The starting design is an antibody Fv that sits across helices and a neighbouring loop of a VapC9 PIN-like domain-containing protein from Candidatus Micrarchaeota.

Target: MLEAVLDTNFLMLAHQFHVDIFGELRELLGGYKAVTCEGVIRELQRLSLEKGDDSAAARYALKMLKMREVEVKSNAGEVDEWILEYCAKKGAVACTVDKELVEKLKKEGVRVVVLRGKSRLQLA

Starting design: VH: EVKLVESGGGLVQPGGSLTLSCATSGFTFSKYDMYWVRQTPEKRLEWVAYIIASGSEKYYSDAVKGRFTISRDNAKNTLFLQMSRLKSEDTAVYYCARVQSFFTLYWGQGTSVTVSS VL: DVVMTQTPLSLPVSLGDQASISCRSSQSLLLPYLFSYVHWYLQKPGQSPKLLIYKVSDRASGVPDRFSGSGSGTDFTLKISRVEAEDLGVYFCSQNSYFYSITFGGGTKLEIK

Backbone model:
């Protein structure tokens, strides 16, 4: 089954811009399994303890990950490096809004889902 | 053959200072978050300090905050705990531990610290 | 802070007996945004703790199937179906409320009658 790998800032966009990322991913990819890694969970948990808008978005992201039973993969090292290696090795789709990471992923032949216009997901 | 070997424990008076070291081998140290966890004479386990793989974020339990400093040297594969203003309740066996999947821990051998007048 | 209350503190058994160890958290671990995992460690005499069960019910590598974990919410249980001599030691449950904060149960000493 095709895997879609969710990064921290991508997950937070659902709250920030009121985007149904899981519904949009289904429309875009069809059958897929959402996954993330422990590093993303740690980043969201840290942000959820802070005050401000990022905290609310992080708590929302954590709730959605739990409600949707997104598989959490173990990872060593930095999140961005893990995403690049995992997606290239497994043929997974990466979901990120980090422009630098998007360019690295495209150079490795990895399909990338990005947010366009604060409202729509699309393949980059 | 992952190895975690703590050293630097000993007998120290209240108010004293001590630095613990944990020498690691058999894995890529710089990729792993690390803990110090202690076991009291009553055999209770308590987390002490946590450091992320890069060393840029550090966290402490309330019992040691402001008195202990965790650090790491990724080039030398070594974790440290600098302890100051030691109290009798800091008496424990101190373990370094590698964080594994789902925050499971792989524990070292431990080093004994006794704080006594 | 989440407190893990472990019972009993001492569990004398005969070899071949079934043993059951309970761990209760002071708050539910099913909270919507909480990613908390319950683990069990065994510390044999003279040794450091070693992972036995992770994520409530998953056995670590090399752990015999006579060990089983279960539970949800606030109540978690470790069972040993037939105690053997190598099972003696102190059992600890643990949980993390946040990625860096770990709290441990007080320990259960499994010992022969």
């Amino acid at each position: 089954m095709l895997e879609a790998v969710l990064d921290t800032n991508f997950l937070m966009l659902a709250h920030q811009f009121h985007v149904d990322i899981f519904g949009e991913l289904r429309e875009l990819l069809g059958g897929y399994k959402a996954v993330t890694c422990e590093g993303v969970i740690r980043e969201l948990q840290r942000l959820s303890l802070e005050k401000g808008d990022d905290s609310a978005a992080a708590r929302y992201a954590l709730k959605m990950l739990k409600m949707r039973e997104v598989e959490v993969k173990s990872n060593a090292g930095e999140v961005d490096e893990w995403i690049l290696e995992y997606c290239a090795k497994k043929g997974a789709v990466a979901c990120t809004v980090d422009k630098e990471l998007v360019e690295k992923l495209k150079k490795e032949g990895v399909r990338v889902v990005v947010l366009r216009g604060k409202s729509r997901l699309q393949l980059a | 053959e992952v190895k975690l070997v703590e050293s630097g424990g000993g007998l120290v008076q209240p108010g004293g200072s001590l630095t613990l070291s944990c020498a690691t081998s058999g894995f890529t140290f710089s990729k792993y978050d690390m803990y110090w966890v202690r076991q009291t004479p009553e055999k209770r386990l308590e987390w002490v300090a946590y450091i992320i793989a890069s060393g840029s974020e550090k966290y402490y339990s309330d019992a040691v905050k402001g008195r202990f400093t965790i650090s790491r040297d990724n080039a030398k594969n070594t974790l440290f705990l600098q302890m100051s203003r030691l109290k009798s309740e800091d008496t424990a066996v101190y373990y370094c531990a590698r964080v594994q999947s789902f925050f499971t821990l792989y524990w070292g051998q431990g080093t004994s610290v006794t704080v006594s007048s | 802070d989440v407190v893990m209350t472990q019972t009993p503190l001492s569990l004398p058994v005969s070899l071949g007996d079934q043993a059951s160890i309970s761990c209760r958290s002071s708050q539910s671990l099913l909270l919507p945004y909480l990613f908390s995992y319950v683990h069990w460690y065994l510390q044999k005499p003279g040794q450091s703790p070693k992972l036995l069960i992770y994520k409530v019910s998953d056995r670590a590598s090399g752990v015999p199937d006579r060990f089983s974990g279960s539970g949800s919410g606030t109540d978690f249980t470790l069972k040993i179906s037939r105690v053997e001599a190598e099972d003696l030691g102190v059992y600890f449950c643990s949980q993390n409320s946040y990625f860096y904060s770990i709290t441990f149960g007080g320990g259960t000493k499994l010992e022969i009658k």

Numbering runs sequentially along each chain, not by an antibody scheme. All structures and binding effects here come from computation rather than measurement.

Heavy-chain D33 and E57 form salt bridges with target R42 and R46, while heavy-chain K31, Y32 and S101 meet the target loop from S74 to G77. Light-chain F35 rests on target I41, L62, L65 and K66, and light-chain F99 on target R42, Q45 and R46. Each design edits the template, the best design so far, which begins as this one.

## Design 1

Does heavy-chain Y50→Q + light-chain L30→D increase predicted binding, decrease it or leave it unchanged?

It decreases it. Y50 and L30 only graze target R42 and K66, respectively. An aspartate might seem to suit that lysine, but the variant has no reliable pose, and such faint contacts don't explain the loss.

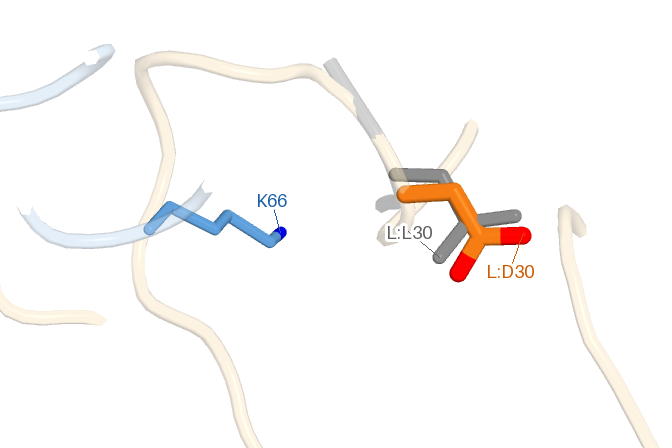
Light-chain L30→D near target K66, with the old side chain gray, the new one orange and target residues blue. These views use one predicted model apiece and draw its polar contacts as dashes; a bond that most other predictions lack is treated as absent in the text.

## Design 2

Is heavy-chain D33→W + E57→L with light-chain L34→Q + Y98→V an improvement?

No, it is a predicted step backward, with an uncertain pose. The heavy-chain edits remove the acids paired with target R42 and R46, a plausible cost. Changes to L34, whose backbone bonds to target K66, and Y98, which brushes target L49, may contribute.

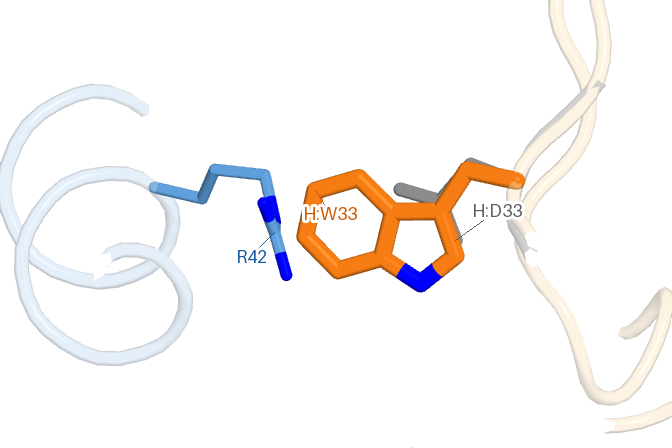
Heavy-chain D33→W beside target R42, overlaid on the template's pose.

## Design 3

Is it true or false that heavy-chain A53→L + Q100→F weakens binding?

False: predicted binding strengthens. Neither old residue has a steady contact. Now L53 lies against target G77 and E78, F100 grazes target E38, and light-chain Y33 picks up target L62. The larger hydrophobic side chains probably fill unused space. Both edits enter the template.

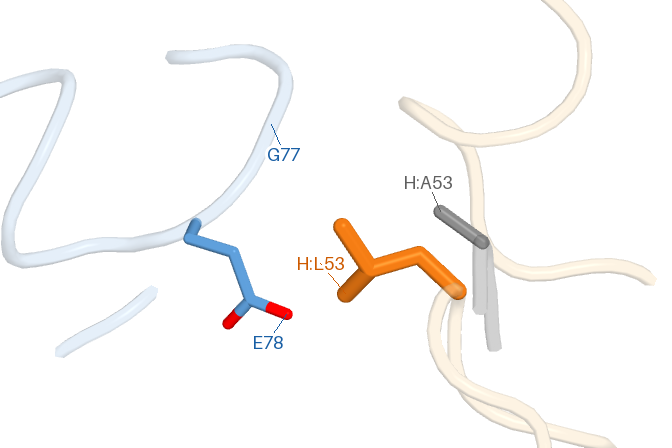
Heavy-chain A53→L with target G77 and E78.

## Design 4

Can light-chain Y33→N + L34→G out-bind the template?

No, it is predicted to fall far short, and its placement is unresolved. In the template, Y33 covers target L62 and K63, and the L34 backbone hydrogen-bonds to target K66. Glycine could still make that bond, but may leave CDR-L1 too flexible and short of hydrophobic surface.

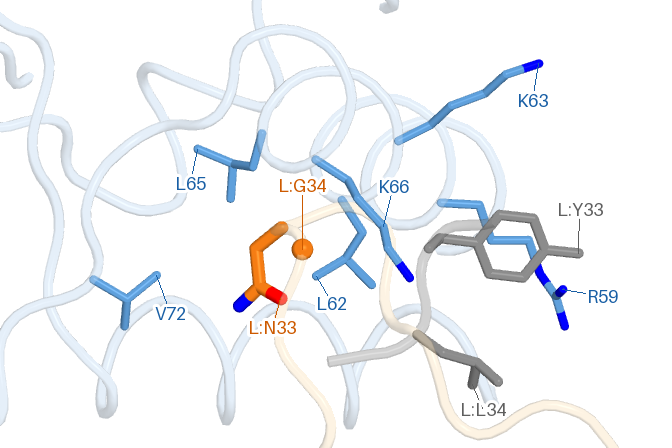
Light-chain Y33→N + L34→G near target L62, K63 and K66, overlaid on the template's pose.

## Design 5

What would you expect from heavy-chain S54→T + F100→L + S101→R + F103→R?

Expect much weaker binding. No dependable pose emerges. S54 and F100 make only glancing contacts, but S101 hydrogen-bonds to target S74 and F103 leans on target R42. Two bulky positive side chains may crowd this spot and repel that arginine.

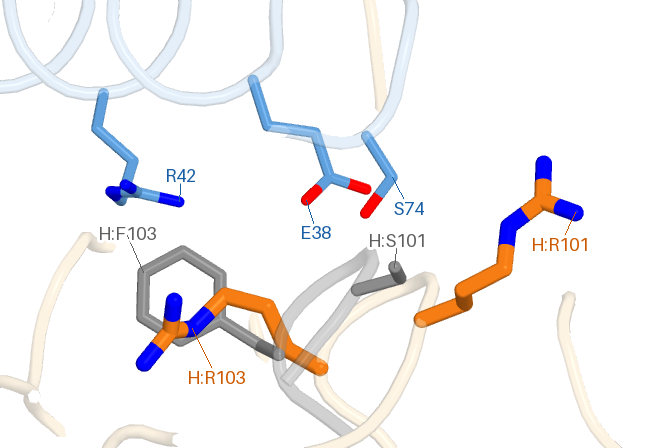
Heavy-chain F103→R + S101→R with target E38, R42 and S74.

## Design 6

Does binding rise, fall or hold with heavy-chain E57→D + F100→G + F103→A and light-chain Y33→F?

It roughly holds in the prediction, so the template stays. D57 keeps the salt bridge to target R46, and F33 trades target L62 for R59 while retaining K63. G100 and A103 just skim target E38, suggesting that neither heavy-chain ring is essential here.

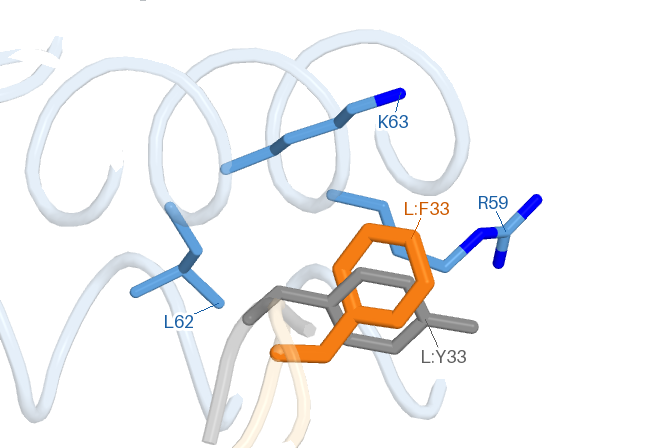
Light-chain Y33→F with target R59, L62 and K63.

## Design 7

Does heavy-chain D33→N + light-chain F99→A improve on the template?

No, predicted binding drops sharply and the pose becomes unreliable. Asparagine lacks the charge that pairs D33 with target R42, and alanine lacks the ring that spans target R42, Q45 and R46. Either loss could be responsible.

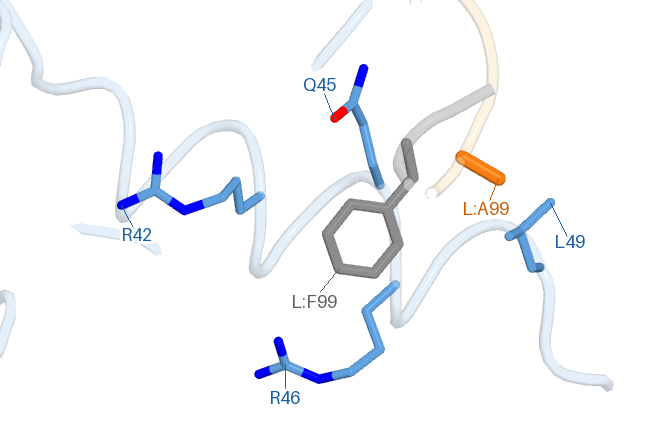
Light-chain F99→A near target R42, Q45, R46 and L49, overlaid on the template's pose.

## Design 8

True or false: does heavy-chain Y50→K + F103→R make a weaker binder?

True, much weaker by prediction, with no settled pose. Both edits replace a ring beside target R42 with a positive charge. Since design 6 tolerates alanine at 103, repulsion or crowding seems likelier than a need for that phenylalanine.

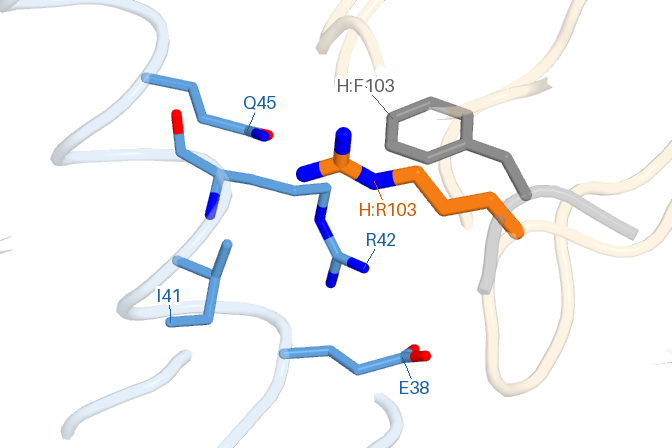
Heavy-chain F103→R near target E38, I41, R42 and Q45, overlaid on the template's pose.

## Design 9

Can heavy-chain Y32→W + Y59→F + F102→N with light-chain L29→P beat the template?

No, its computed binding falls short. W32 still meets target A76, while F59 and P29 give up faint contacts. N102 keeps the backbone bond to target E38 but no longer packs against it. CDR-L3 gains contacts with target Q45 and L49, apparently too little to offset this and CDR-L1's losses at target L62, K63 and K66.

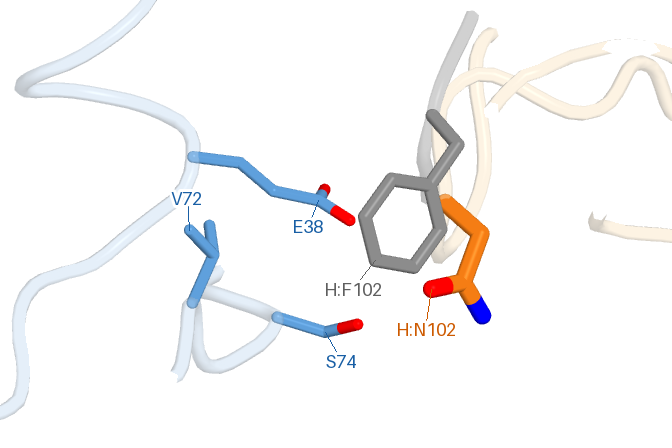
Heavy-chain F102→N with target E38, V72 and S74.

## Design 10

What should follow from heavy-chain E57→R with light-chain L30→V + L34→G + F35→H?

Expect a steep loss of binding; the model cannot place this variant with confidence. Arginine puts a like charge where E57 pairs with target R46. Histidine is more polar than F35, which covers target I41, L62 and L65, and glycine may again loosen CDR-L1.

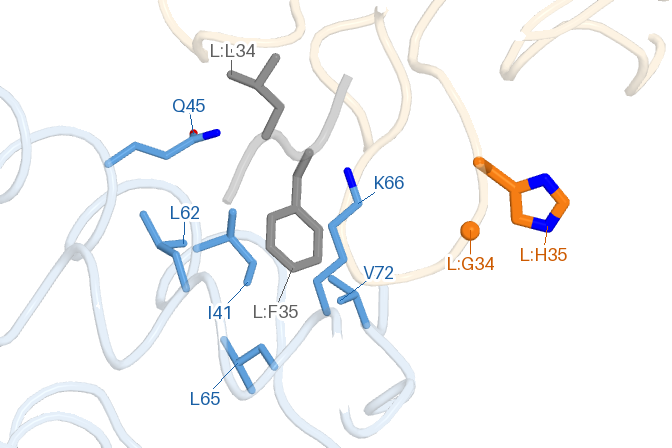
Light-chain F35→H + L34→G near target I41, L62, L65 and K66, overlaid on the template's pose.

## Design 11

Is binding increased, decreased or unchanged by heavy-chain I52→Y + light-chain S97→L?

Greatly increased, as modelled. I52 makes no steady contact, whereas Y52 lies against target R42 and E78 and hydrogen-bonds to E78. Its ring and hydroxyl seem well suited to these long, charged side chains. L97, like S97, stays off the target, but light-chain Y98 and Y100 now reach target L49, so it may help indirectly. Both edits carry forward.

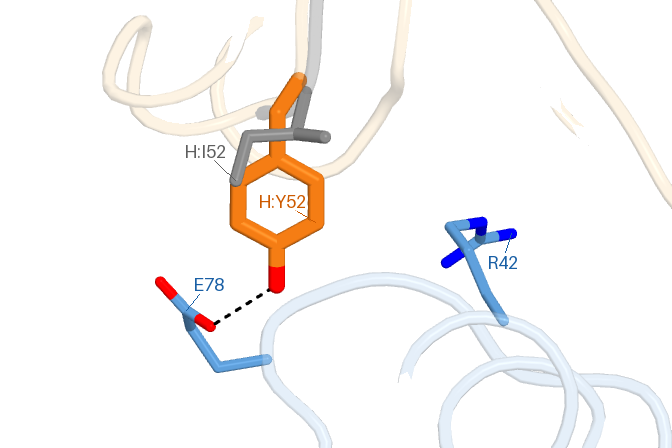
Heavy-chain I52→Y with target R42 and E78.

## Design 12

Is heavy-chain Y50→F + L53→F + S54→D + F102→M a step forward?

No, it is a large predicted step back. D54 brings negative charge close to target E78, and heavy-chain Y52 loses its hold on that glutamate, which suggests repulsion. F50 drifts from target R42. F53 preserves the leucine's contacts, and M102 adds target V72, without rescuing the design.

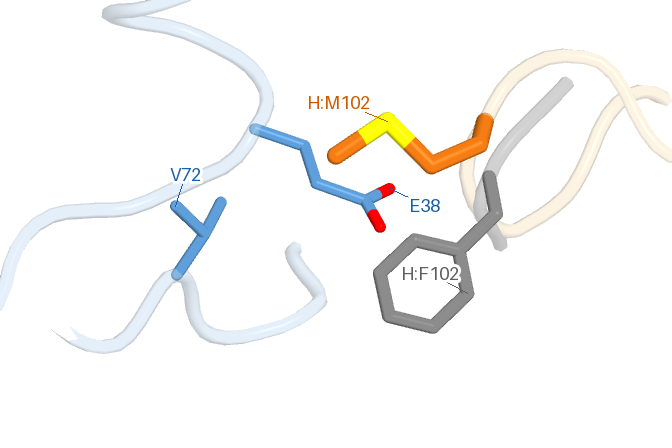
Heavy-chain F102→M with target E38 and V72.

## Design 13

Is it true that heavy-chain K31→Y + light-chain L31→Q weakens binding?

Yes, the prediction is weaker. Both positions keep their backbone hydrogen bonds, to target G77 and K66 respectively, so their own contacts don't explain it. Elsewhere, heavy-chain Y52 stops packing against target E78, and light-chain F35 loses a backbone bond to target Q45.

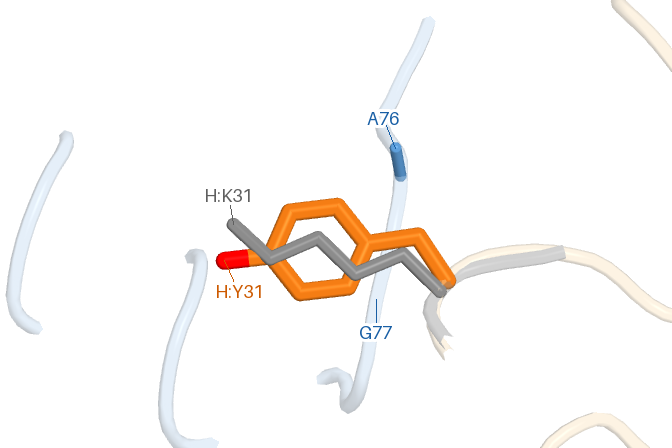
Heavy-chain K31→Y with target A76 and G77.

## Design 14

Can heavy-chain L105→D with light-chain L30→E + Y33→V + D58→N out-bind the template?

Yes, it is predicted to. None of the new residues touches the target steadily, and Y33's contact with target K63 disappears, so the effect looks indirect. Heavy-chain F100 settles onto target S74 and N75, and heavy-chain S101 bonds to target E38, while backbone bonds to target E38 and K66 are lost. All four edits join the template.

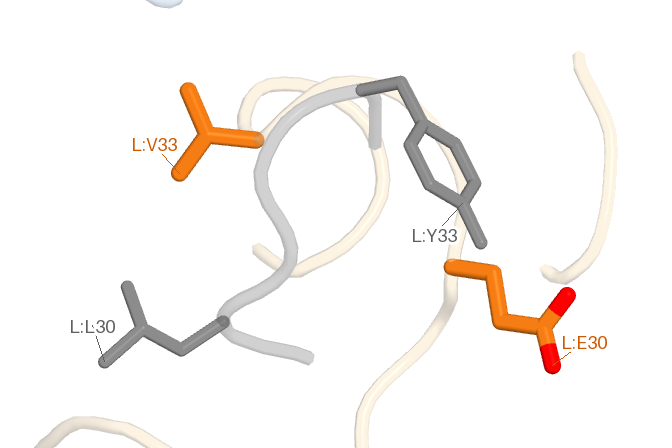
Light-chain Y33→V + L30→E, with the previous binder overlaid on the new pose and no target residue close enough to draw.

## Design 15

What would you expect of heavy-chain Y50→F + Y52→D + S101→N with light-chain F35→Y?

Expect far weaker binding. Y50 now hydrogen-bonds to target R42, which phenylalanine cannot do. D52 loses target E78 and hardly reaches R42, while Y35 leaves target I41 and Q45. N101 swaps serine's bonds to target E38 and S74 for packing and a bond to the target N75 backbone. The lost aromatic contacts probably outweigh the gains.

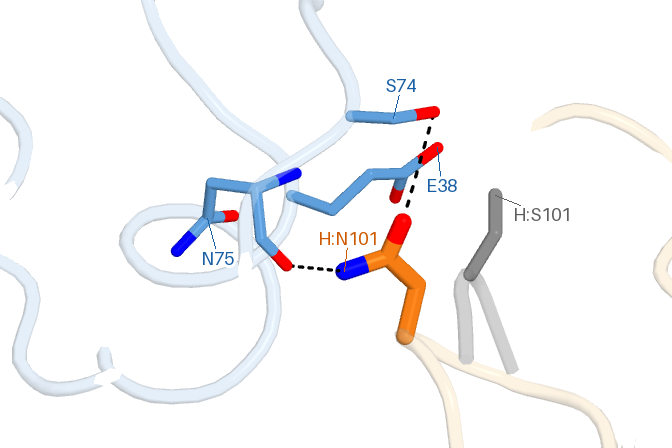
Heavy-chain S101→N with target E38, S74 and N75.

## Design 16

Does heavy-chain F103→M + light-chain P32→I raise binding, lower it or leave it alone?

Predicted binding barely moves, and the template stays. Position 103 now lacks steady contact with either side chain. I32 gives up proline's packing on target I41 and L62 for light touches on Q45 and L49, apparently at little cost.

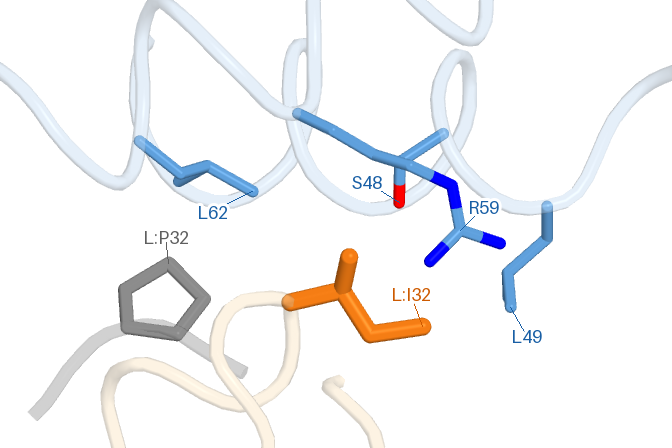
Light-chain P32→I near target S48, L49, R59 and L62, with the template overlaid on the new pose.

## What this target wants

The best overall is design 14, which has a confidently modelled interface and is predicted to bind far better than the start. It carries heavy-chain I52→Y + A53→L + Q100→F + L105→D and light-chain L30→E + Y33→V + D58→N + S97→L.

Final design: VH: EVKLVESGGGLVQPGGSLTLSCATSGFTFSKYDMYWVRQTPEKRLEWVAYIYLSGSEKYYSDAVKGRFTISRDNAKNTLFLQMSRLKSEDTAVYYCARVFSFFTDYWGQGTSVTVSS VL: DVVMTQTPLSLPVSLGDQASISCRSSQSLELPVLFSYVHWYLQKPGQSPKLLIYKVSNRASGVPDRFSGSGSGTDFTLKISRVEAEDLGVYFCSQNLYFYSITFGGGTKLEIK

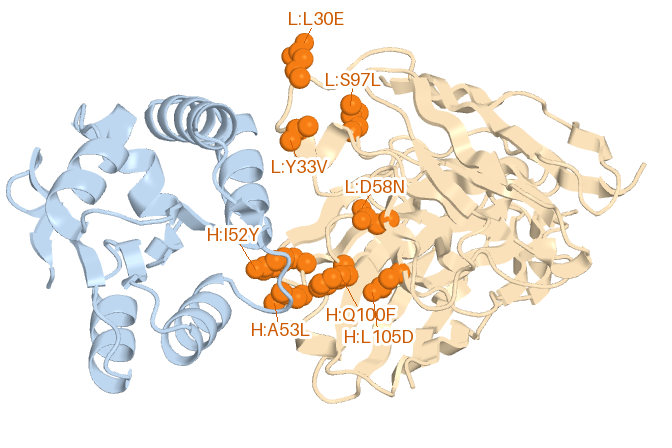
The final complex, with the target pale blue, the binder pale orange and side chains changed from the start as orange spheres.

On the heavy chain, the predictions favor an acid at 57 for target R42 and R46, and tyrosines at 50 and 52 to hydrogen-bond with target R42 and E78. Hydrophobic L53 and F100 cover the target loop from S74 to E78, alongside K31 and Y32. Small, polar S101 bonds to target E38 and S74, while F102 rests on target E38 and R42.

On the light chain, they favor hydrophobic L34 and F35 over target I41, aromatic Y98 and F99 along the target helix from R42 to L49, and positive K55 opposite target E38.

Because the edits come in groups, individual roles remain inferences. With that caution, the predictions argue against positive charges facing the target's arginines, acids near target E78, glycine at light-chain 34, and replacing light-chain F35 or F99 with more polar or smaller residues.